The chemical problem at this site is that charged and greasy groups sit side by side, mostly on loops. A binder has to accommodate several arginines, an aspartate, exposed glycine-rich backbone and a small hydrophobic patch. The target is a dinitrogenase iron-molybdenum cofactor biosynthesis domain-containing protein, and the binder is an antibody Fv.

Target sequence: MKIAVSATGQNKESILDRRFGRCDYFLIFDTENGEVKAIGNNGVLSGGGAGIAAASQVIEENAEAIITGNLGPNAFELIEKAGIKSYSCVELPAFKAVEMLKENQLTEINTSGNAHNGMK

Starting design: VH: EVQLVQSGAEVKKPGASVKVSCKASGYTVASRAMHWVRQAPGQGLEWIGGIPLFIDYIFYRRKFQGRVTMTADTSTSTVYMELSSLRSEDTAVYYCARDGEGRDAFDYWGQGTLVTVSS VL: DVQVTQSPSSLSASVGDRVTITCRSSESLLDEEGINMLSWYLHKPGKAPQLLIYEASDRASGVPDRFSGSGSGTDFTLTISSLQPEDFATYYCQQSYDTPLTFGQGTKVEIK

Computed backbone of the complex, before any changes:
């Protein structure tokens, strides 16, 4: 299972970034082999379209789940149409967010984020 | 502690080039974008461009495109800005600034490098 | 290009005064995740600029609580609740919604 985590750095210990479209990195955890891949977020190039660009990039990495803090309405729509489940998590090391997902301890994002839900 | 230390003041003639360095410490330089901002005498702040370092792309403000080159040496934690074909209106203090909290909000700044262009 | 315009261009005030500075954007700075991409800086002659406020209202580390930011979309305000002698400076707003990143023209705050 491939799980994408929005993160502040390129290591599995890097802190989860609650910003989906404007995080610096996505960490792609493969739970089958224990590998972690870091990709730089191309969404930072897109200005007002950052969330859409980030979502497209994560979809291209074949992520089956996303762990972040917030999703805008357009990013959420793309992720949902791709059949990818997304989850909200507090700021903690990315590998711990993945452990929490495996133990069903994370809240699923079922609707697009509110304009004021971006607070930590 | 995060610290950005820039190279010293430069005096240049019109048509020359200048290369300003910005050495970062207290964090992993590739983890955050670095930006360059200048202030000409009596003027406000002007963004020149930014180098994200975590992606293979560099942002240049259009008016500087073709005259500015931004590079980095991550092994020495140093970012560079080179401005060519200097004109008198390029006389300014040049700052490097780290992208911090709130993306493209600059939380740490270098001390500034005065570049004077005069005949 | 997104433009930001500050008002006033300058002001004079006494220690202890409440000071407000406004910043207006040519386009909404509210991104799709609900974040206002506006920052405020303090700049003194001979010093580097100092970040005061990011995301319209969040105080940067080490910034005294007399500094506050408010506003959303196109209209933003920096407030200094009780002006101190060290607060005379030029203040800049900056949008980070889209490149090129742009600053307001600055507001010079002078102590009487």
């Amino acid at each position: 299972m491939k799980i994408a985590v929005s993160a502040t750095g390129q290591n599995k210990e890097s802190i989860l970034d609650r910003r989906f479209g404007r995080c610096d990195y996505f960490l792609i955890f493969d739970t089958e082999n224990g590998e972690v891949k870091a990709i730089g977020n191309n969404g930072v190039l897109s200005g007002g379209g950052a969330g859409i660009a980030a979502a497209s990039q994560v979809i291209e990495e074949n992520a089956e789940a996303i762990i972040t803090g917030n999703l805008g309405p357009n990013a959420f729509e793309l992720i949902e149409k791709a059949g990818i489940k997304s989850y909200s998590c507090v700021e903690l090391p990315a590998f711990k967010a993945v452990e929490m997902l495996k133990e069903n301890q994370l809240t699923e994002i079922n609707t697009s984020g509110n304009a004021h839900n971006g607070m930590k | 502690e995060v610290q950005l230390v820039q190279s010293g003041a430069e005096v240049k003639k019109p048509g020359a080039s200048v290369k300003v360095s910005c050495k970062a410490s207290g964090y992993t330089v590739a983890s955050r974008a670095m930006h360059w901002v200048r202030q000409a005498p009596g003027q406000g702040l002007e963004w020149i461009g930014g180098i994200p370092l975590f992606i293979d792309y560099i942002f240049y403000r259009r008016k500087f495109q073709g005259r500015v080159t931004m590079t980095a040496d991550t092994s020495t934690s140093t970012v560079y800005m080179e401005l060519s074909s200097l004109r008198s209106e390029d006389t300014a203090v040049y700052y490097c600034a780290r992208d911090g909290e709130g993306r493209d909000a600059f939380d740490y700044w270098g001390q500034g490098t005065l570049v004077t262009v005069s005949s | 290009d997104v433009q930001v315009t500050q008002s006033p261009s300058s002001l004079s005030a006494s220690v202890g005064d409440r000071v407000t500075i406004t910043c207006r954007s040519s386009e909404s700075l509210l991104d799709e995740e609900g974040i206002n991409m506006l920052s405020w800086y303090l700049h003194k002659p001979g010093k580097a600029p100092q970040l005061l406020i990011y995301e319209a209202s969040d105080r940067a580390s080490g910034v005294p609580d007399r500094f506050s930011g408010s506003g959303s979309g196109t209209d933003f305000t920096l407030t200094i609740s009780s002006l101190q002698p060290e607060d005379f400076a030029t203040y800049y707003c900056q949008q980070s919604y889209d490149t090129p990143l742009t600053f307001g023209q600055g507001t010079k705050v002078e102590i009487k």

All structures and binding outcomes here are computed predictions, with no experimental measurement behind them. H: and L: mark the binder's heavy and light chains, and target residues have no prefix. Numbering runs sequentially along each chain. Each mutant is compared with the baseline, meaning the best design so far.

## Mutant 1: H:Y57→K

H:Y57, in CDR-H2, rests against the target's L45. Lysine here is predicted to strengthen binding greatly, and the mutant becomes the baseline. H:K57 lies along N42 and hydrogen-bonds to its backbone, so a flexible donor probably suits this spot better than a ring. Elsewhere, H:P52 meets V44, L:E32 bonds to N74, and L45 trades contact with H:I55 for L:T99.

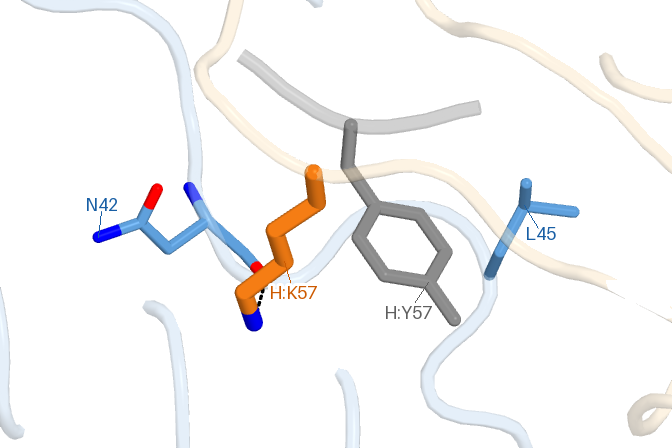
H:Y57→K beside N42 and L45, with the old side chain gray, the new one orange and target residues blue. The close-ups each come from a single predicted structure, whose polar contacts are dashed; the discussion ignores those that don't recur across predictions.

## Mutant 2: L:E33→Y and L:L101→G

L:E33 in CDR-L1 touches F20 and hydrogen-bonds to the backbone of F20 and G21, while L:L101 in CDR-L3 grazes L45. The pair is predicted to impair binding severely and is dropped. L:Y33 contacts R19, R22, N70 and L71 but keeps only the G21 bond, and L:G101 has no steady partner. The H:K57 bond to N42 also goes. Carboxylate may fit this backbone better, though either substitution could be responsible.

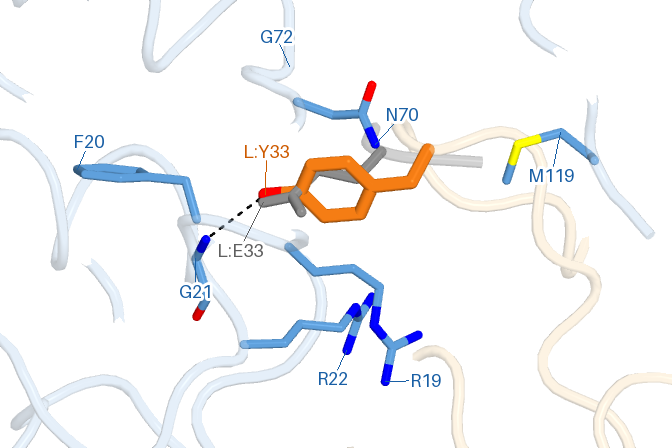
L:E33→Y with target residues including R19, F20, G21, R22 and N70.

## Mutant 3: H:F54→Y and H:R103→E

H:F54 in CDR-H2 lies against D24, Y25 and V44, and H:R103 in CDR-H3 sits near the like-charged R19. Predicted binding is essentially unchanged, so the baseline stays. H:Y54 hydrogen-bonds to D24 and H:E103 only brushes R19. New polar contacts form with T8, D24 and Y25, but V44 loses both H:P52 and the ring. Gains and losses may cancel.

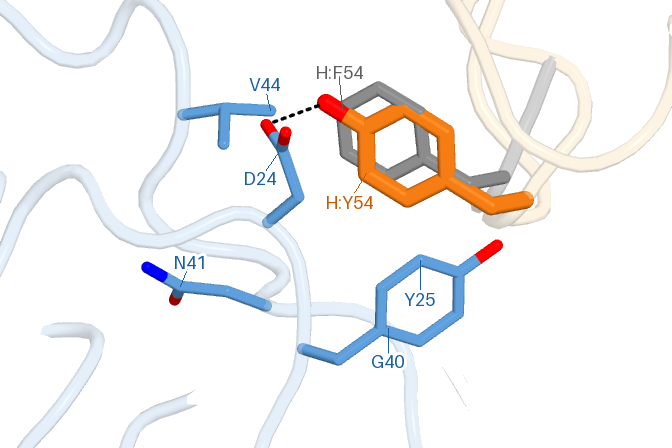
H:F54→Y among D24, Y25, G40, N41 and V44.

## Mutant 4: H:R103→F

This time H:R103, the positive charge beside R19, changes alone. The substitution is predicted to improve binding and is carried forward. H:F103 hardly touches R19, while L:E55 gains a salt bridge to K120. Relief of charge repulsion is a likelier explanation than direct contact by the ring.

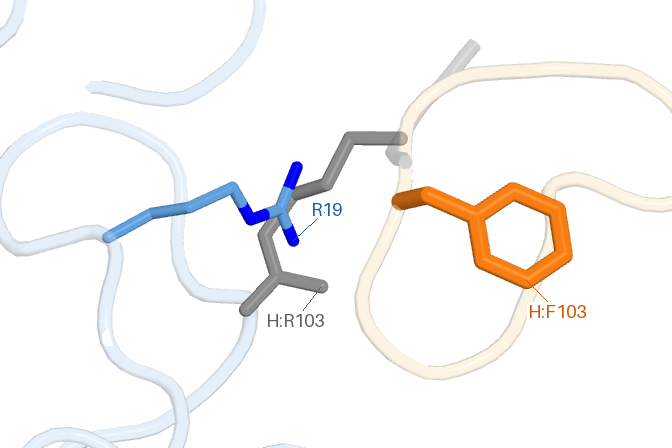
H:R103→F near R19, with the old binder overlaid on the new pose.

## Mutant 5: H:S31→F and H:R32→Y

In the baseline's CDR-H1, H:S31 skims Y25 and H:R32 forms a salt bridge with D24. Making both aromatic is predicted to weaken binding, and neither is kept. H:F31 reaches G9, Q10 and Y25, but H:Y32 scarcely meets D24, and light-chain links to R22 and K120 disappear. The added surface probably fails to repay the lost polar interactions.

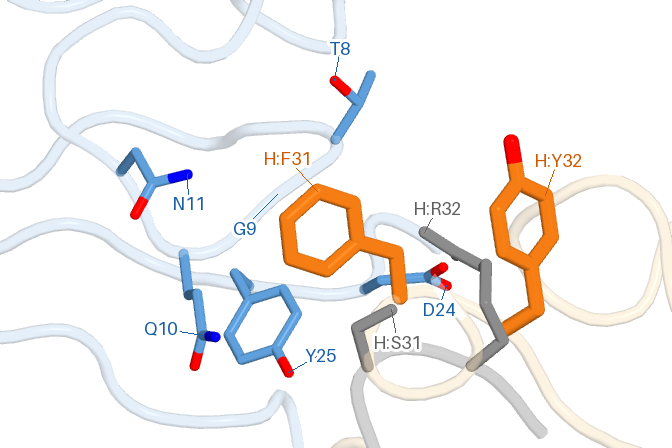
H:S31→F and H:R32→Y with T8, G9, Q10, N11, D24 and Y25.

## Mutant 6: H:T28→I and L:E55→K

H:T28 in CDR-H1 has no stable target contact, whereas L:E55 in CDR-L2 pairs with K120. Together the substitutions are predicted to impair binding, so the baseline stands. Neither new residue engages the target. Reversing a charge that faced lysine is the natural suspect, although it is not tested alone.

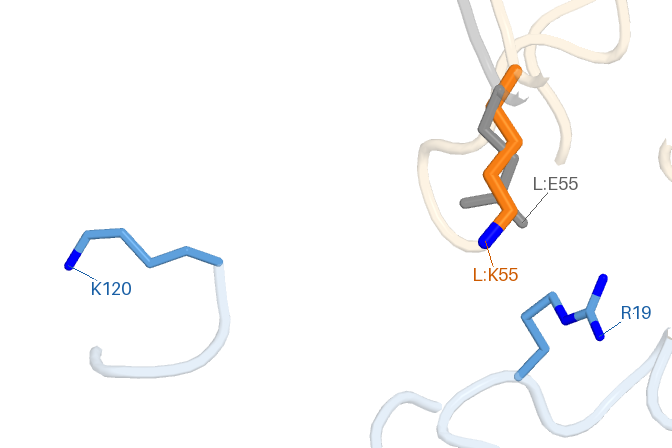
L:E55→K shown with R19 and K120.

## Mutant 7: H:F103→R and H:D104→A

Within CDR-H3, H:F103 lightly touches R19 and H:D104 makes a salt bridge to it. This combination is predicted to weaken binding and is set aside. H:R103 presses against R19, and H:A104 merely grazes L45. Restoring a positive charge while removing the neighboring acid plausibly makes R19 harder to accommodate.

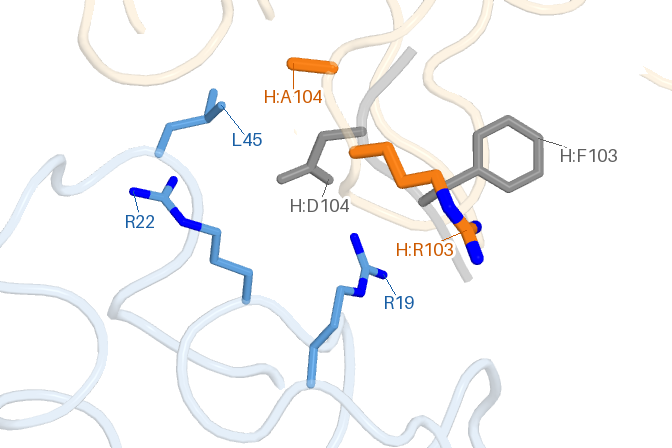
H:F103→R and H:D104→A with R19, R22 and L45.

## Mutant 8: L:Y97→N

L:Y97 in CDR-L3 hydrogen-bonds to R22 through its own backbone. Asparagine is predicted to weaken binding sharply, so tyrosine stays. L:N97 still bonds to R22, though the L:E55 bridge to K120 is lost. These contacts do not explain so large an effect. Perhaps the ring supports the loop's shape.

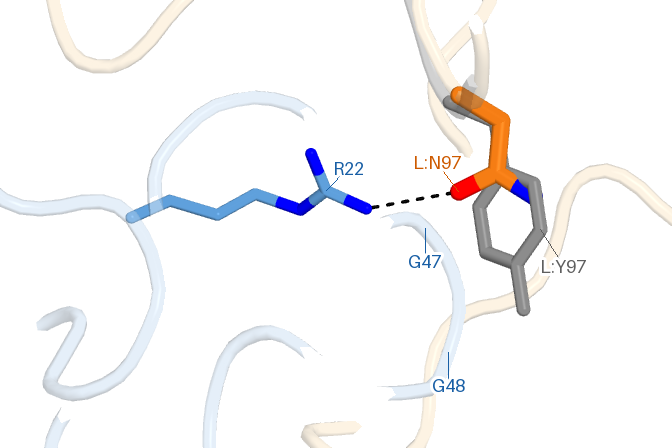
L:Y97→N beside R22, G47 and G48.

## Mutant 9: H:F103→G

This substitution removes a CDR-H3 ring that makes only glancing contact with R19. It is predicted to impair binding, and phenylalanine is retained. H:G103 has no lasting contact, and the K120 bridge is absent. Simply being uncharged is apparently not all that phenylalanine offers: its bulk may steady a loop that glycine loosens.

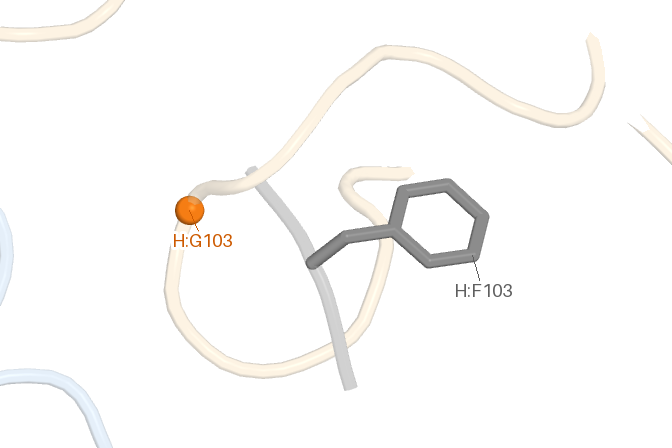
H:F103→G with the old binder overlaid on the new pose and no target residue near enough to draw.

## Mutant 10: H:F54→M

The H:F54 ring spans D24, Y25 and V44. Swapping it for methionine is predicted to weaken binding, leaving the baseline in place. H:M54 touches Y25 and G40 but gives up D24 and V44. The L:Y97 backbone also switches from R22 to G47. A flexible chain probably covers this patch less well than a flat ring.

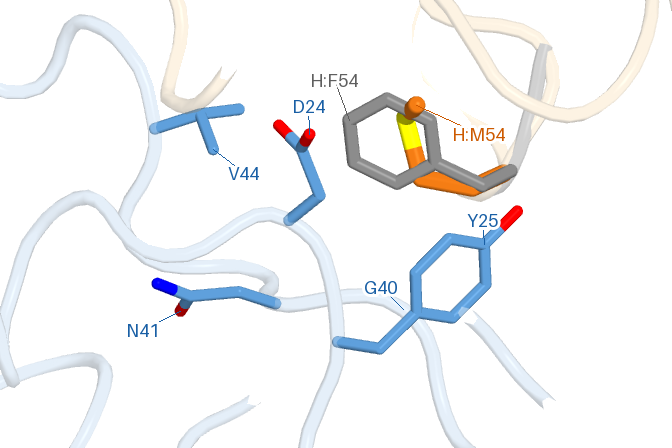
H:F54→M with D24, Y25, G40, N41 and V44.

## Mutant 11: H:F59→I

H:F59 in CDR-H2 leans on L45. The change is predicted to impair binding and is not adopted. H:I59 still meets L45, now joined by H:I55 and H:K57, so the contacts offer no clear explanation. The broader aromatic face may simply fit leucine better.

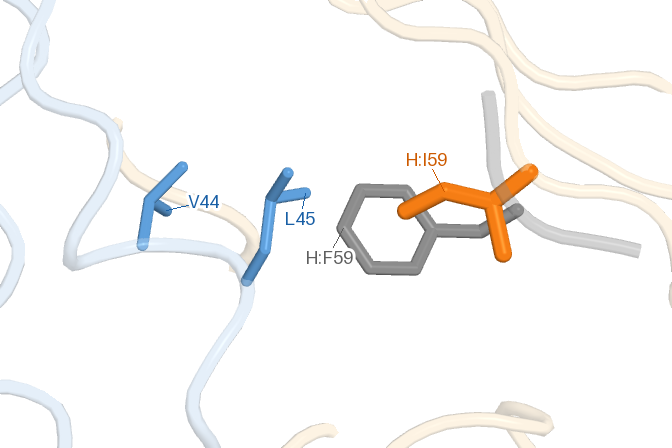
H:F59→I next to V44 and L45.

## Mutant 12: H:D99→K and L:I35→F

H:D99 in CDR-H3 has no steady partner on the target, and L:I35 in CDR-L1 touches R19. The pair is predicted to strengthen binding, and both enter the baseline. H:K99 forms a salt bridge with D24 despite lying near R19, while L:F35 spreads across R18, R19 and N70. The new ion pair could help, as could a ring against the arginines, but their contributions are not separated. The K120 bridge is lost, so it appears dispensable.

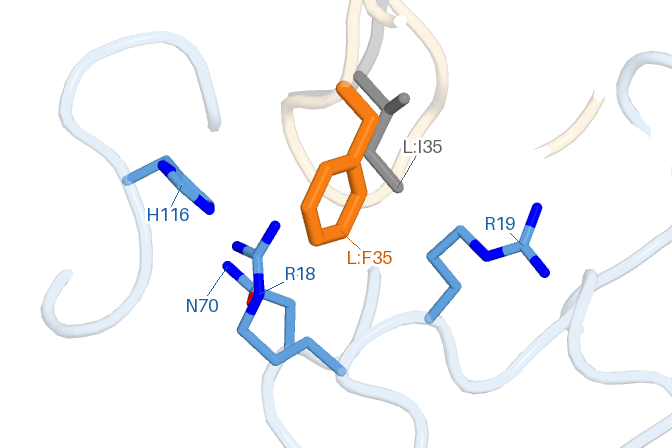
L:I35→F among R18, R19, N70 and H116.

## Mutant 13: L:E55→D and L:T99→I

L:E55 now only brushes R18 and R19, and L:T99 in CDR-L3 sits against L45. Predicted binding stays about level, and the baseline is kept. L:D55 makes no consistent contact, while L:I99 still touches L45. Both substitutions seem to leave the important interactions intact.

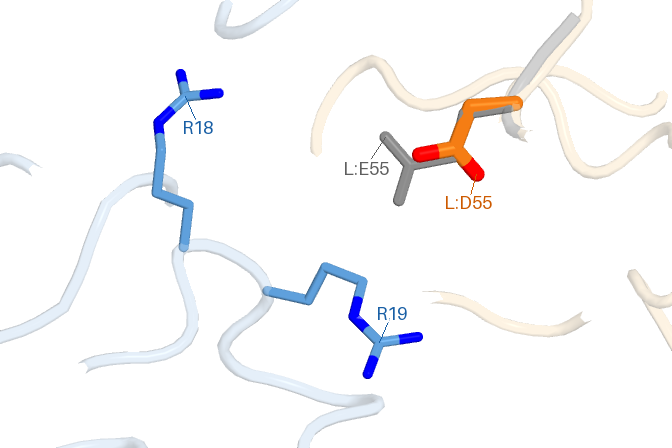
L:E55→D shown with R18 and R19.

## Mutant 14: H:F54→H and H:G102→M

H:F54 covers D24, Y25 and V44, and the backbone of H:G102 in CDR-H3 bonds to R19. Changing both is predicted to weaken binding, so neither is carried forward. H:M102 keeps that bond and adds contacts with T8, I15 and E91. H:H54 bonds to the D24 backbone but leaves V44, as does H:P52. Uncovering V44 may be the cost, though methionine could also strain its loop.

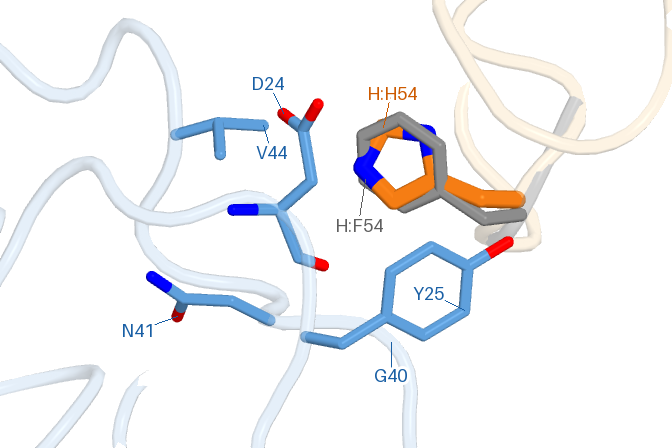
H:F54→H beside D24, Y25, G40, N41 and V44.

## What the target asks of a binder

The best design is mutant 12, which carries H:Y57→K, H:D99→K, H:R103→F and L:I35→F. Together they are predicted to improve binding greatly over the start.

Its sequence: VH: EVQLVQSGAEVKKPGASVKVSCKASGYTVASRAMHWVRQAPGQGLEWIGGIPLFIDKIFYRRKFQGRVTMTADTSTSTVYMELSSLRSEDTAVYYCARKGEGFDAFDYWGQGTLVTVSS VL: DVQVTQSPSSLSASVGDRVTITCRSSESLLDEEGFNMLSWYLHKPGKAPQLLIYEASDRASGVPDRFSGSGSGTDFTLTISSLQPEDFATYYCQQSYDTPLTFGQGTKVEIK

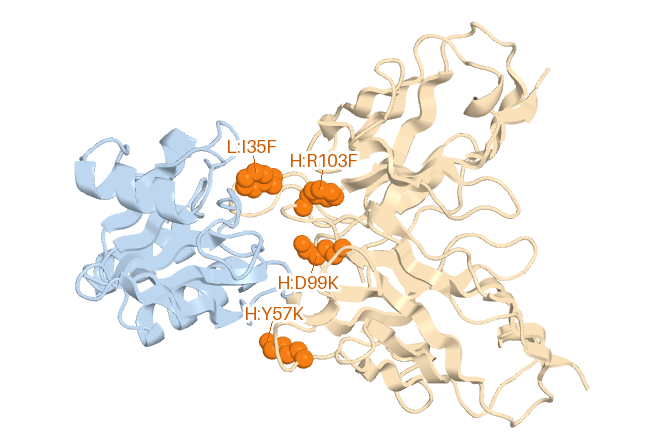
The whole final complex, with the target pale blue, the binder pale orange and side chains that differ from the start as orange spheres.

Around Y25, V44 and L45, the predictions favor nonpolar rings at H:F54 and H:F59, with a flexible donor, H:K57, reaching the N42 backbone. Around the arginines, they favor designs with acids, H:D104 for R19 and L:D31 for R22, and with L:E33 bonding to the F20 and G21 backbone. H:K99 opposite D24 and an aromatic L:F35 are favored as a pair. The rings of L:Y97 and H:F103 are also preferred, despite little direct side-chain contact.

The predictions argue against arginine at H:103, small replacements for those two rings, and combinations that strip out H:R32 or reverse the charge of L:E55. Positive charge near R19 seems acceptable when it has an acidic partner. Extra contacts alone are a poor guide, since several mutants add them and are still predicted to bind more weakly.